# Nanobody substitutions at the interface with a UspA domain-containing protein

The target was a UspA domain-containing protein from Actinomycetes.

Target sequence: MTVVVAVPDSAEGTLALQAAVAEAKLFDTDVVAVNFGRGHLDISAYEGVTVLTLSPTSDQVDGVLAVISEYNASRLVIGLKRRTPVGKALLGSISQQLLLQSPIPVLSVKVDEDEED

Starting nanobody, numbered sequentially along the chain: DVQLVESGGGLVQPGGSLRLSCAASGFTFLIDLMGWFRQAPGKEREFIGAIHLGTGDIYYAVSEKGRFTISRDNSKNTLYLQMNSLRPEDTAVYYCAARGRGSRGPRPFIFMDYWGQGTLVTVSS

The predicted pose of the binder on its target:
Amino acid sequence: MTVVVAVPDSAEGTLALQAAVAEAKLFDTDVVAVNFGRGHLDISAYEGVTVLTLSPTSDQVDGVLAVISEYNASRLVIGLKRRTPVGKALLGSISQQLLLQSPIPVLSVKVDEDEED
Amino acid sequence: DVQLVESGGGLVQPGGSLRLSCAASGFTFLIDLMGWFRQAPGKEREFIGAIHLGTGDIYYAVSEKGRFTISRDNSKNTLYLQMNSLRPEDTAVYYCAARGRGSRGPRPFIFMDYWGQGTLVTVSS
Repeated sequence: MTVVVAVPDSAEGTLALQAAVAEAKLFDTDVVAVNFGRGHLDISAYEGVTVLTLSPTSDQVDGVLAVISEYNASRLVIGLKRRTPVGKALLGSISQQLLLQSPIPVLSVKVDEDEED
Repeated sequence: DVQLVESGGGLVQPGGSLRLSCAASGFTFLIDLMGWFRQAPGKEREFIGAIHLGTGDIYYAVSEKGRFTISRDNSKNTLYLQMNSLRPEDTAVYYCAARGRGSRGPRPFIFMDYWGQGTLVTVSS
């Protein structure tokens, strides 16, 4: 069984990866990280994780969905941003599209504990 | 059948650039993924990156650190690897590889059915 995690260049991406790794240890599953940035992901903390960096010229949503299909993944993990000081959270367009288009269950990891979903 | 032939290897000074080519021939409609690998002396073969031929999406191993770029010509028969800022540790035999349609191994995007003979890149002063 394989869990896929979408990892943008952000704190929520890092927390999503951490959550995916923790879940994988509990269920003895493999983790594949789809990294959207080049050279920004510190892989030293994530041994045993397959990391695939998506070219900036590629479609990010299609790229993640393709990895889900290729690995026959059972779950997608994504991170969500905390709300801004003005009380409004803006989901990134990639997170919105993944939530809508994923053919498998999506686990969302919230970065901030100030607000509920 | 599918044949892959790499070219463009050679001796280059540190900091230099080199572009490798991979010509695919035969029944190329049978493949859906092409990629680049390398093997330095005494080391295991290392994945560099791959392109999905249907979607054009390109994936890189995190270790290449943005110095290498994969591209494909409009004819879709030639895969390129542009290597910049070369260092002595980039010295290796570079392989082109391809995956057959419907092929599934334990490591998708890394498991390949067809391999070229390799082209040697030496980075040395």

All structures and effects on binding were computed from predicted models of the interface, and none was measured.

## CDR2 and CDR3 along the target helix

Trial 1 introduced His52Asn, Asp57Val and Gly100Arg into the starting nanobody, the first reference. In CDR2, His52 had grazed target Glu70 and Asp57 had rested against target Ser58, while Gly100 in CDR3 had no lasting contact. The variant was predicted to bind more tightly and became the reference. Asn52 hydrogen-bonded to target Glu70, Val57 lay against target Asp62 and Gly63, and Arg100 found no steady partner. Removing a negative charge beside an acidic surface may have helped, although no substitution was isolated.

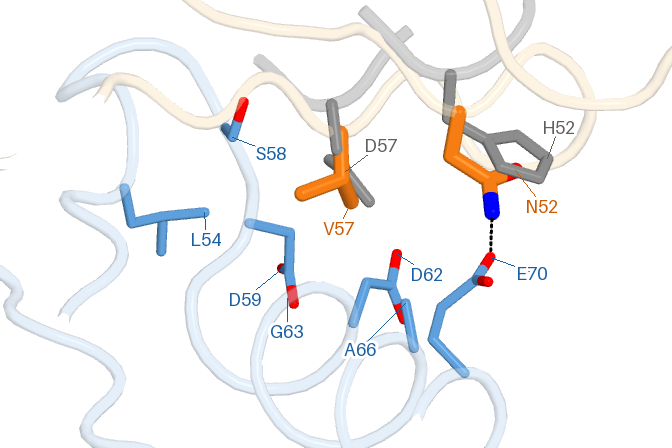
Asp57Val and His52Asn near target Ser58, Asp62, Gly63 and Glu70, with old side chains in gray, new ones in orange and target residues in blue. Each close-up shows one of several predicted models, with close polar atoms joined by dashes; some don't hold up in repeat predictions, and the text doesn't count them.

Trial 2 combined Thr55Ile in CDR2 with Phe109Met in CDR3. Thr55 had made no stable contact, and Phe109 had leaned on target Leu52 and Tyr71. Predicted binding was much stronger, and both substitutions passed into the new reference. Ile55 brushed target Asp62 and Ala66, while Met109 reached target Leu52, Glu70 and Tyr71. The backbone of binder Pro108 gained a hydrogen bond to target Tyr71, and binder Asn52 lost its bond to target Glu70. Added nonpolar surface or a more flexible side chain may have improved the fit against the helix.

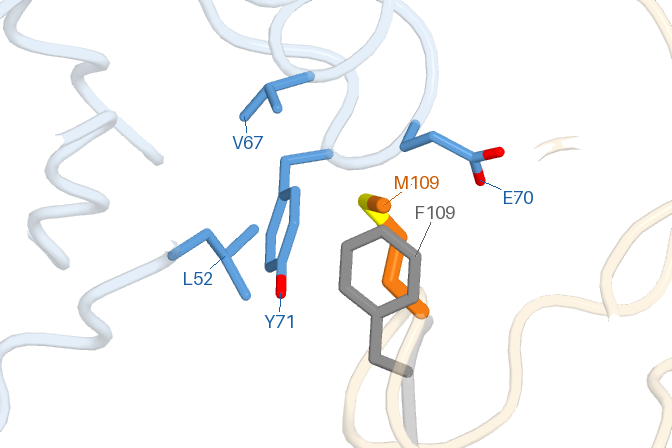
Phe109Met beside target Leu52, Val67, Glu70 and Tyr71.

## The CDR2 backbone and the target's Ser55 loop

In trial 3, Ile58Asn accompanied Pro108Thr. Ile58 had lain against target Ser55, with backbone hydrogen bonds to that residue and target Ser58. Pro108 had both touched and hydrogen-bonded to target Tyr71. This variant was predicted to bind much more weakly and was set aside. Asn58 preserved the loop contacts, but Thr108 met target Asp30 instead of Tyr71. Binder Tyr59 lost its hold on target Gly63, while binder Leu33, Phe47 and Asn52 gained contacts, suggesting that the interface had shifted unfavorably.

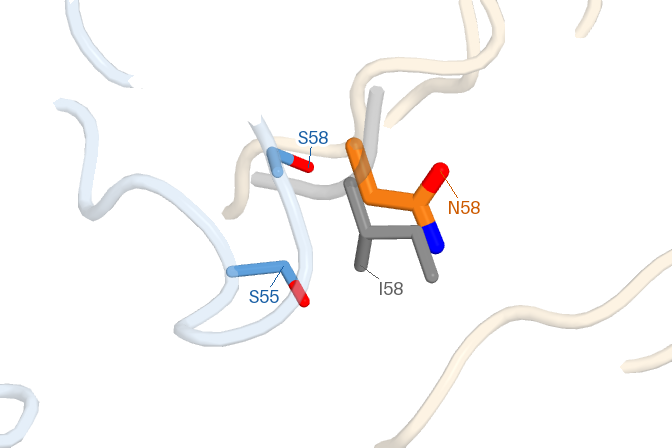
Ile58Asn beside target Ser55 and Ser58.

Trial 4 paired Ile58Asn, at the same loop, with Ile55Val, where isoleucine had lightly touched target Asp62 and Ala66. The result was much weaker predicted binding, and the reference stood. Val55 sat against target Asp62, and Asn58 kept its backbone bonds but no longer packed against target Ser55. Because that packing had survived in trial 3, its loss could not explain both results. Asparagine may support an extended backbone less well than a β-branched residue does.

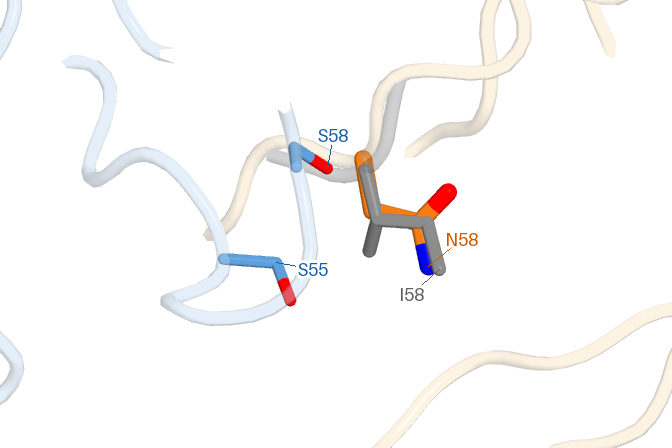
Ile58Asn with target Ser55 and Ser58.

## The target's strand–helix surface and Glu70

Trial 5 made Val57Pro, Tyr59Phe, Arg99Glu and Arg104Gln. Val57 had contacted target Ser58, Asp62 and Gly63. Tyr59 had nestled among target Leu52, Leu54, Gly63 and Val67, hydrogen-bonding to the Gly63 backbone. In CDR3, Arg99 had formed a salt bridge with target Glu70, and Arg104 had bonded to that residue's backbone. Predicted binding was far weaker, so none was kept. Pro57 lost target Ser58, Phe59 stayed packed without the hydrogen bond, and Gln104 disengaged. Glu99 placed a negative charge near target Glu70, probably adding repulsion to the loss of polar contacts.

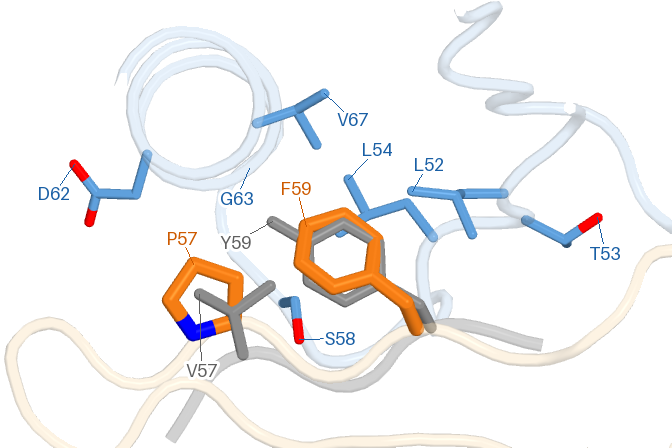
Tyr59Phe and Val57Pro near target Leu52, Leu54, Ser58, Asp62, Gly63 and Val67.

Ile58Leu and Tyr59Thr, in trial 6, altered the neighbors that had met the target's Ser55 loop and its hydrophobic patch around Leu54 and Val67. The pair was predicted to bind much more weakly and was dropped. Leu58 retained the loop contacts, whereas Thr59 reached only target Leu52. Threonine was probably too short to span strand and helix.

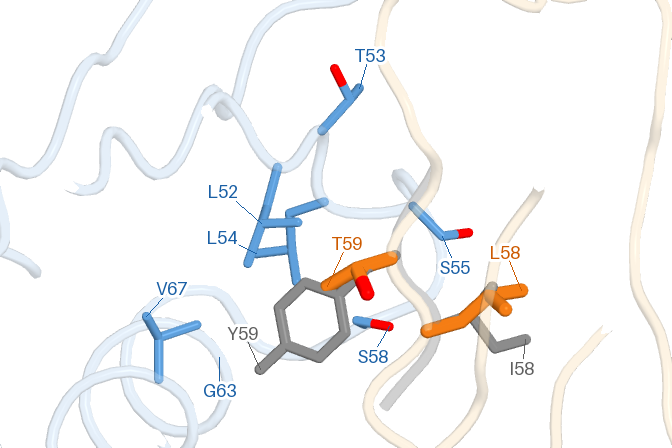
Tyr59Thr and Ile58Leu near target Leu52, Leu54, Ser55, Ser58, Gly63 and Val67.

Trial 7 tested Val57Gln, Arg99Asn and Arg104Tyr. The valine had adjoined target Ser58, Asp62 and Gly63, and both arginines had engaged target Glu70. Much weaker predicted binding left the reference unchanged. The variant could not be placed reliably on the target, so a cost from removing positive charge near Glu70 remained conjecture.

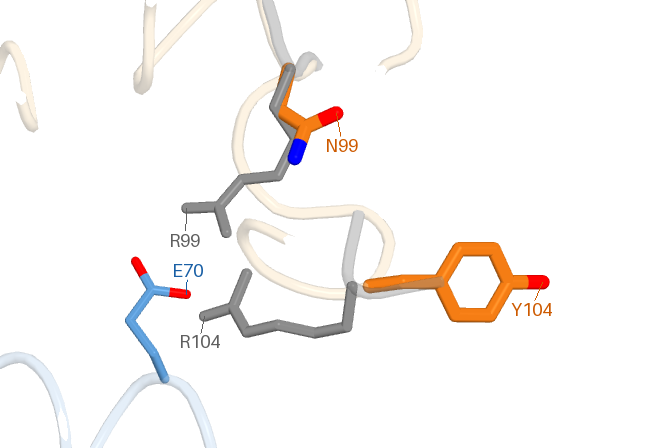
Arg104Tyr and Arg99Asn near target Glu70, with the variant laid onto the reference pose.

Trial 8 changed CDR2 through Ile55His, Val57Asp and Tyr59Met. Ile55 and Val57 had both lain near target Asp62, and Tyr59 had bridged the target's strand and helix. This design was predicted to bind far more weakly and was discarded. No dependable binding geometry emerged. Aspartate may have been repelled by the acidic surface, and methionine lacked tyrosine's ring and hydroxyl.

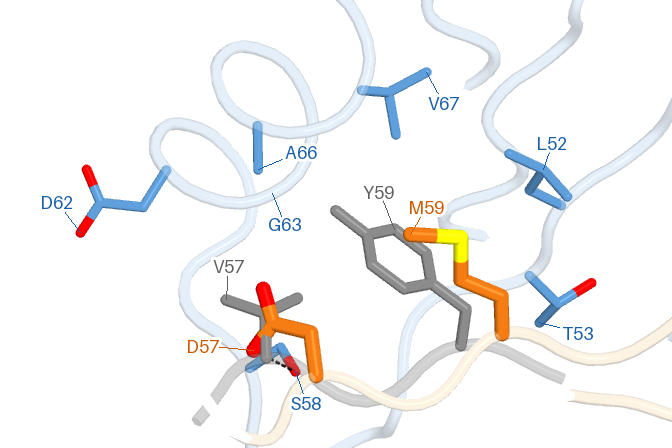
Tyr59Met and Val57Asp with target Leu52, Ser58, Asp62, Gly63 and Val67.

Trial 9 brought together Ile58Leu, Tyr59Phe and Arg99Gln, at residues that had bonded to target Ser55, Gly63 and Glu70, respectively. Predicted binding was weaker, and the reference was retained. Leu58 held the loop contacts, Phe59 touched only target Leu52 and Leu54, and Gln99 replaced the salt bridge with a hydrogen bond. A neutral partner for target Glu70 may explain why the penalty was smaller than in trial 5, though other substitutions also differed.

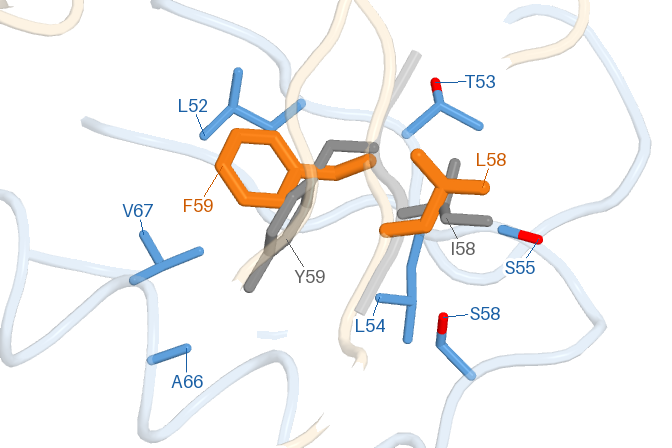
Tyr59Phe and Ile58Leu near target Leu52, Leu54, Ser55, Ser58 and Val67.

## The two flanks, at target Ser58 and Tyr71

Trial 10 comprised Ile58Tyr, Arg99Asn and Met109Arg. Ile58 had lined the target's Ser55 loop, Arg99 had paired with target Glu70, and Met109 had contacted target Leu52, Glu70 and Tyr71. The variant was predicted to bind much more weakly and was not adopted. Its position was too uncertain to assign contacts. Bulk at the loop, the missing salt bridge and a charge against target Leu52 were all plausible costs.

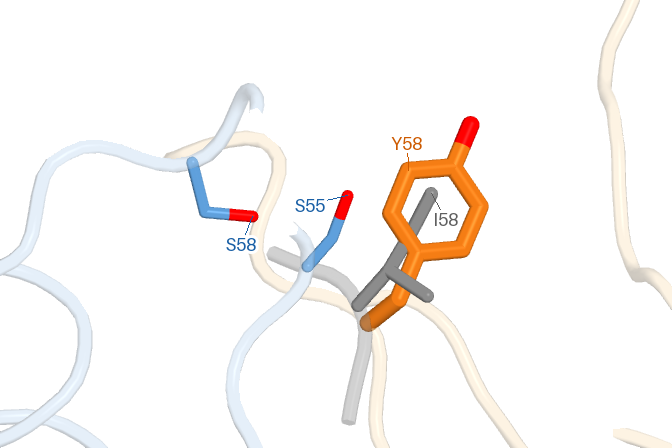
Ile58Tyr with target Ser55 and Ser58.

In trial 11, Ile58Leu at the Ser55 loop joined Arg99Asn and Arg104Asn, which replaced both arginines contacting target Glu70. Predicted binding became far weaker, and the reference stayed. No reliable complex was obtained. Since Leu58 had preserved the loop contacts in trials 6 and 9, loss of the arginines seemed the likelier cause.

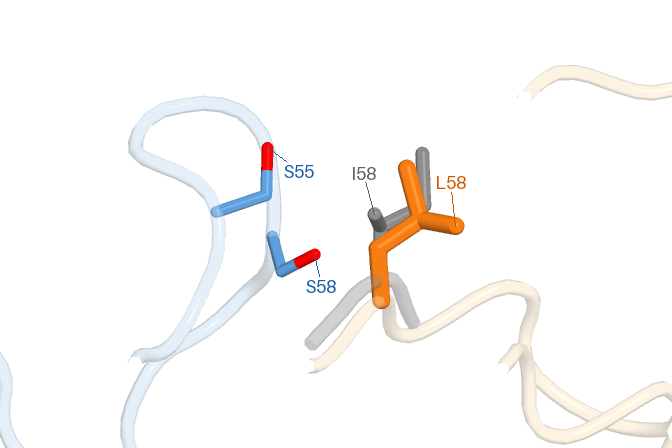
Ile58Leu with target Ser55 and Ser58.

Trial 12 applied Val57Lys, Ile58Thr and Met109His. The two CDR2 residues had met the target around Ser58, and Met109 had met it around Leu52 and Tyr71. The combination was predicted to bind much more weakly and was rejected. Its placement was unresolved, but exchanging three hydrophobic side chains for polar or charged ones may have undermined packing on both flanks.

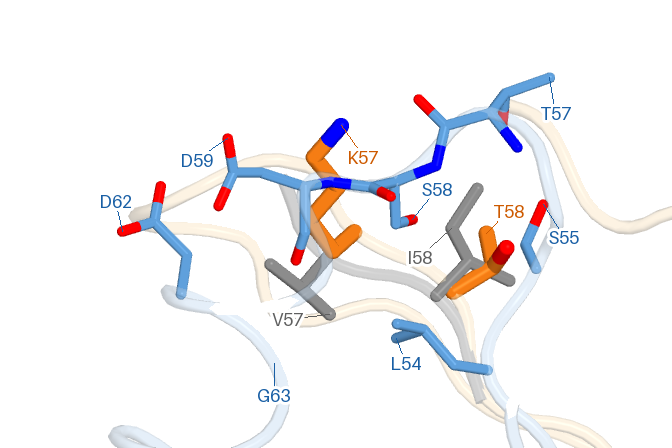
Val57Lys and Ile58Thr near target Ser55, Ser58, Asp59 and Asp62, with the variant laid onto the reference pose.

Trial 13 introduced Asn52Leu, Val57Ile, Met109Phe and Phe111Asp. Asn52 had grazed target Glu70, and Val57 had touched target Ser58, Asp62 and Gly63. Met109 had rested on target Leu52, Glu70 and Tyr71, while Phe111 had no persistent contact. The variant was predicted to bind more tightly and became the reference. Binder Leu52 skimmed target Ala66 and Glu70, and Ile57 contacted target Ser58, Asp59 and Asp62. Phe109 kept methionine's partners, and Asp111 made no steady contact. These modest changes did not clearly explain the gain. The return of phenylalanine also cautioned against crediting methionine for trial 2.

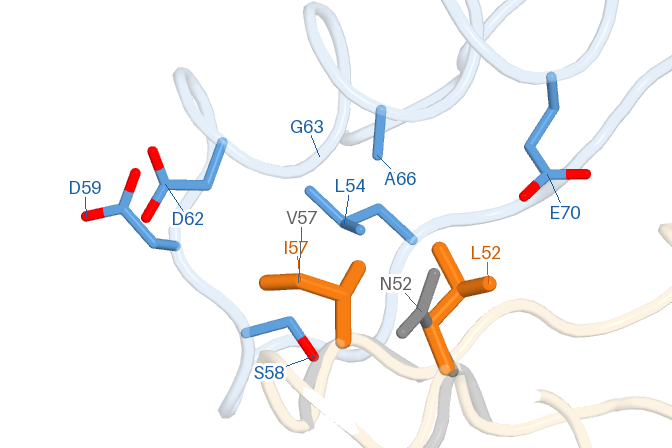
Val57Ile and Asn52Leu near target Ser58, Asp59, Asp62, Ala66 and Glu70.

Trial 14 combined Ile58Asn with Pro108His. Ile58 had still lined the target's Ser55 loop, and Pro108 had lain against target Glu70 and Tyr71. Predicted binding was weaker, so neither was carried forward. Asn58 maintained the loop contacts and His108 added hydrogen bonding to target Glu70, but binder Phe109 lost contact with target Tyr71. The added bonding apparently did not offset the lost packing or the cost of asparagine.

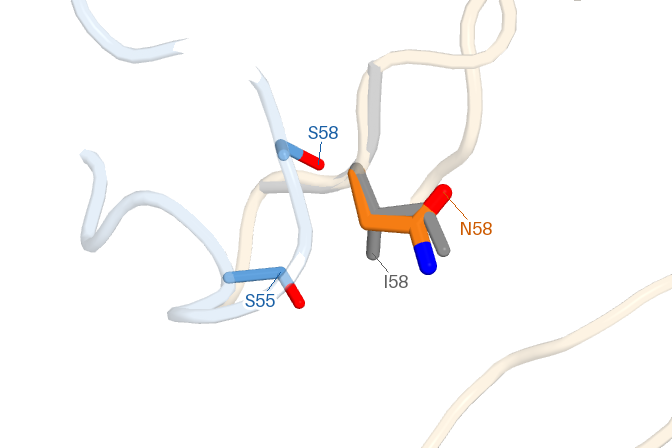
Ile58Asn next to target Ser55 and Ser58.

Trial 15 made Leu52Val, Ile58Phe, Arg99Leu and Phe109Asp. Binder Leu52 had skimmed the target helix, Ile58 had held the Ser55 loop, Arg99 had paired with target Glu70, and Phe109 had covered target Leu52, Glu70 and Tyr71. Far weaker predicted binding left the reference in place. The model gave no trustworthy arrangement, but leucine could not form the salt bridge, and aspartate probably suited neither the nonpolar patch nor nearby Glu70.

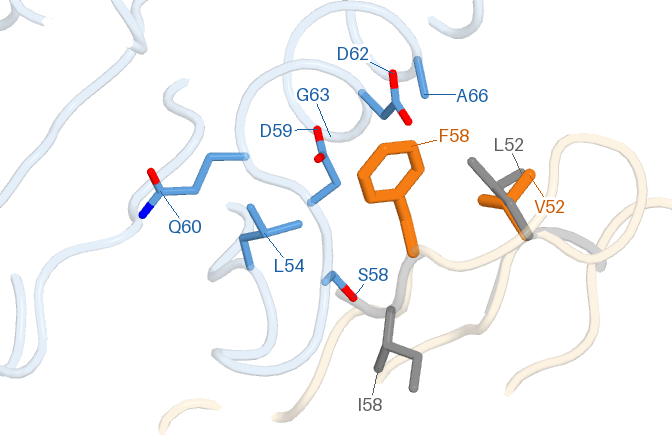
Ile58Phe and Leu52Val near target Leu54, Ser58, Asp62 and Ala66, with the variant laid onto the reference pose.

## The whole interface

The trial 13 design ranked highest and was predicted to bind much more tightly than the start. It differed by His52Leu, Thr55Ile, Asp57Ile, Gly100Arg and Phe111Asp.

Final nanobody: DVQLVESGGGLVQPGGSLRLSCAASGFTFLIDLMGWFRQAPGKEREFIGAILLGIGIIYYAVSEKGRFTISRDNSKNTLYLQMNSLRPEDTAVYYCAARRRGSRGPRPFIDMDYWGQGTLVTVSS

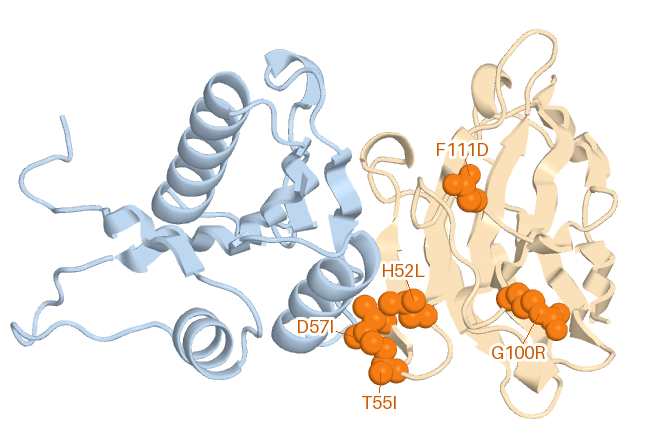
The final complex, with the target in pale blue, the binder in pale orange and side chains that differ from the start as orange spheres.

The predictions favored a binder spanning the target's strand, loop and helix, although each positional preference was inferred from combined substitutions. Binder Ile58 and Tyr60 paired backbone to backbone with target Ser55 and Thr53, and binder Val62 met target Ile43 and Val51. Tyr60 and Val62, both in the framework, were never varied. Binder position 59 favored tyrosine, whose ring covered target Leu52, Leu54 and Val67 while its hydroxyl reached the Gly63 backbone. In CDR3, the models favored Arg99 opposite target Glu70, Pro108 against target Tyr71, and phenylalanine or methionine at 109. Aliphatic side chains suited binder positions 55 and 57.

The predictions disfavored acidic side chains facing target Asp62 or Glu70, polar or charged residues at binder position 109, and removal of binder Arg104. Every variant replacing binder Ile58, Tyr59 or Arg99 was predicted to bind more weakly, even when the backbone hydrogen bonds survived.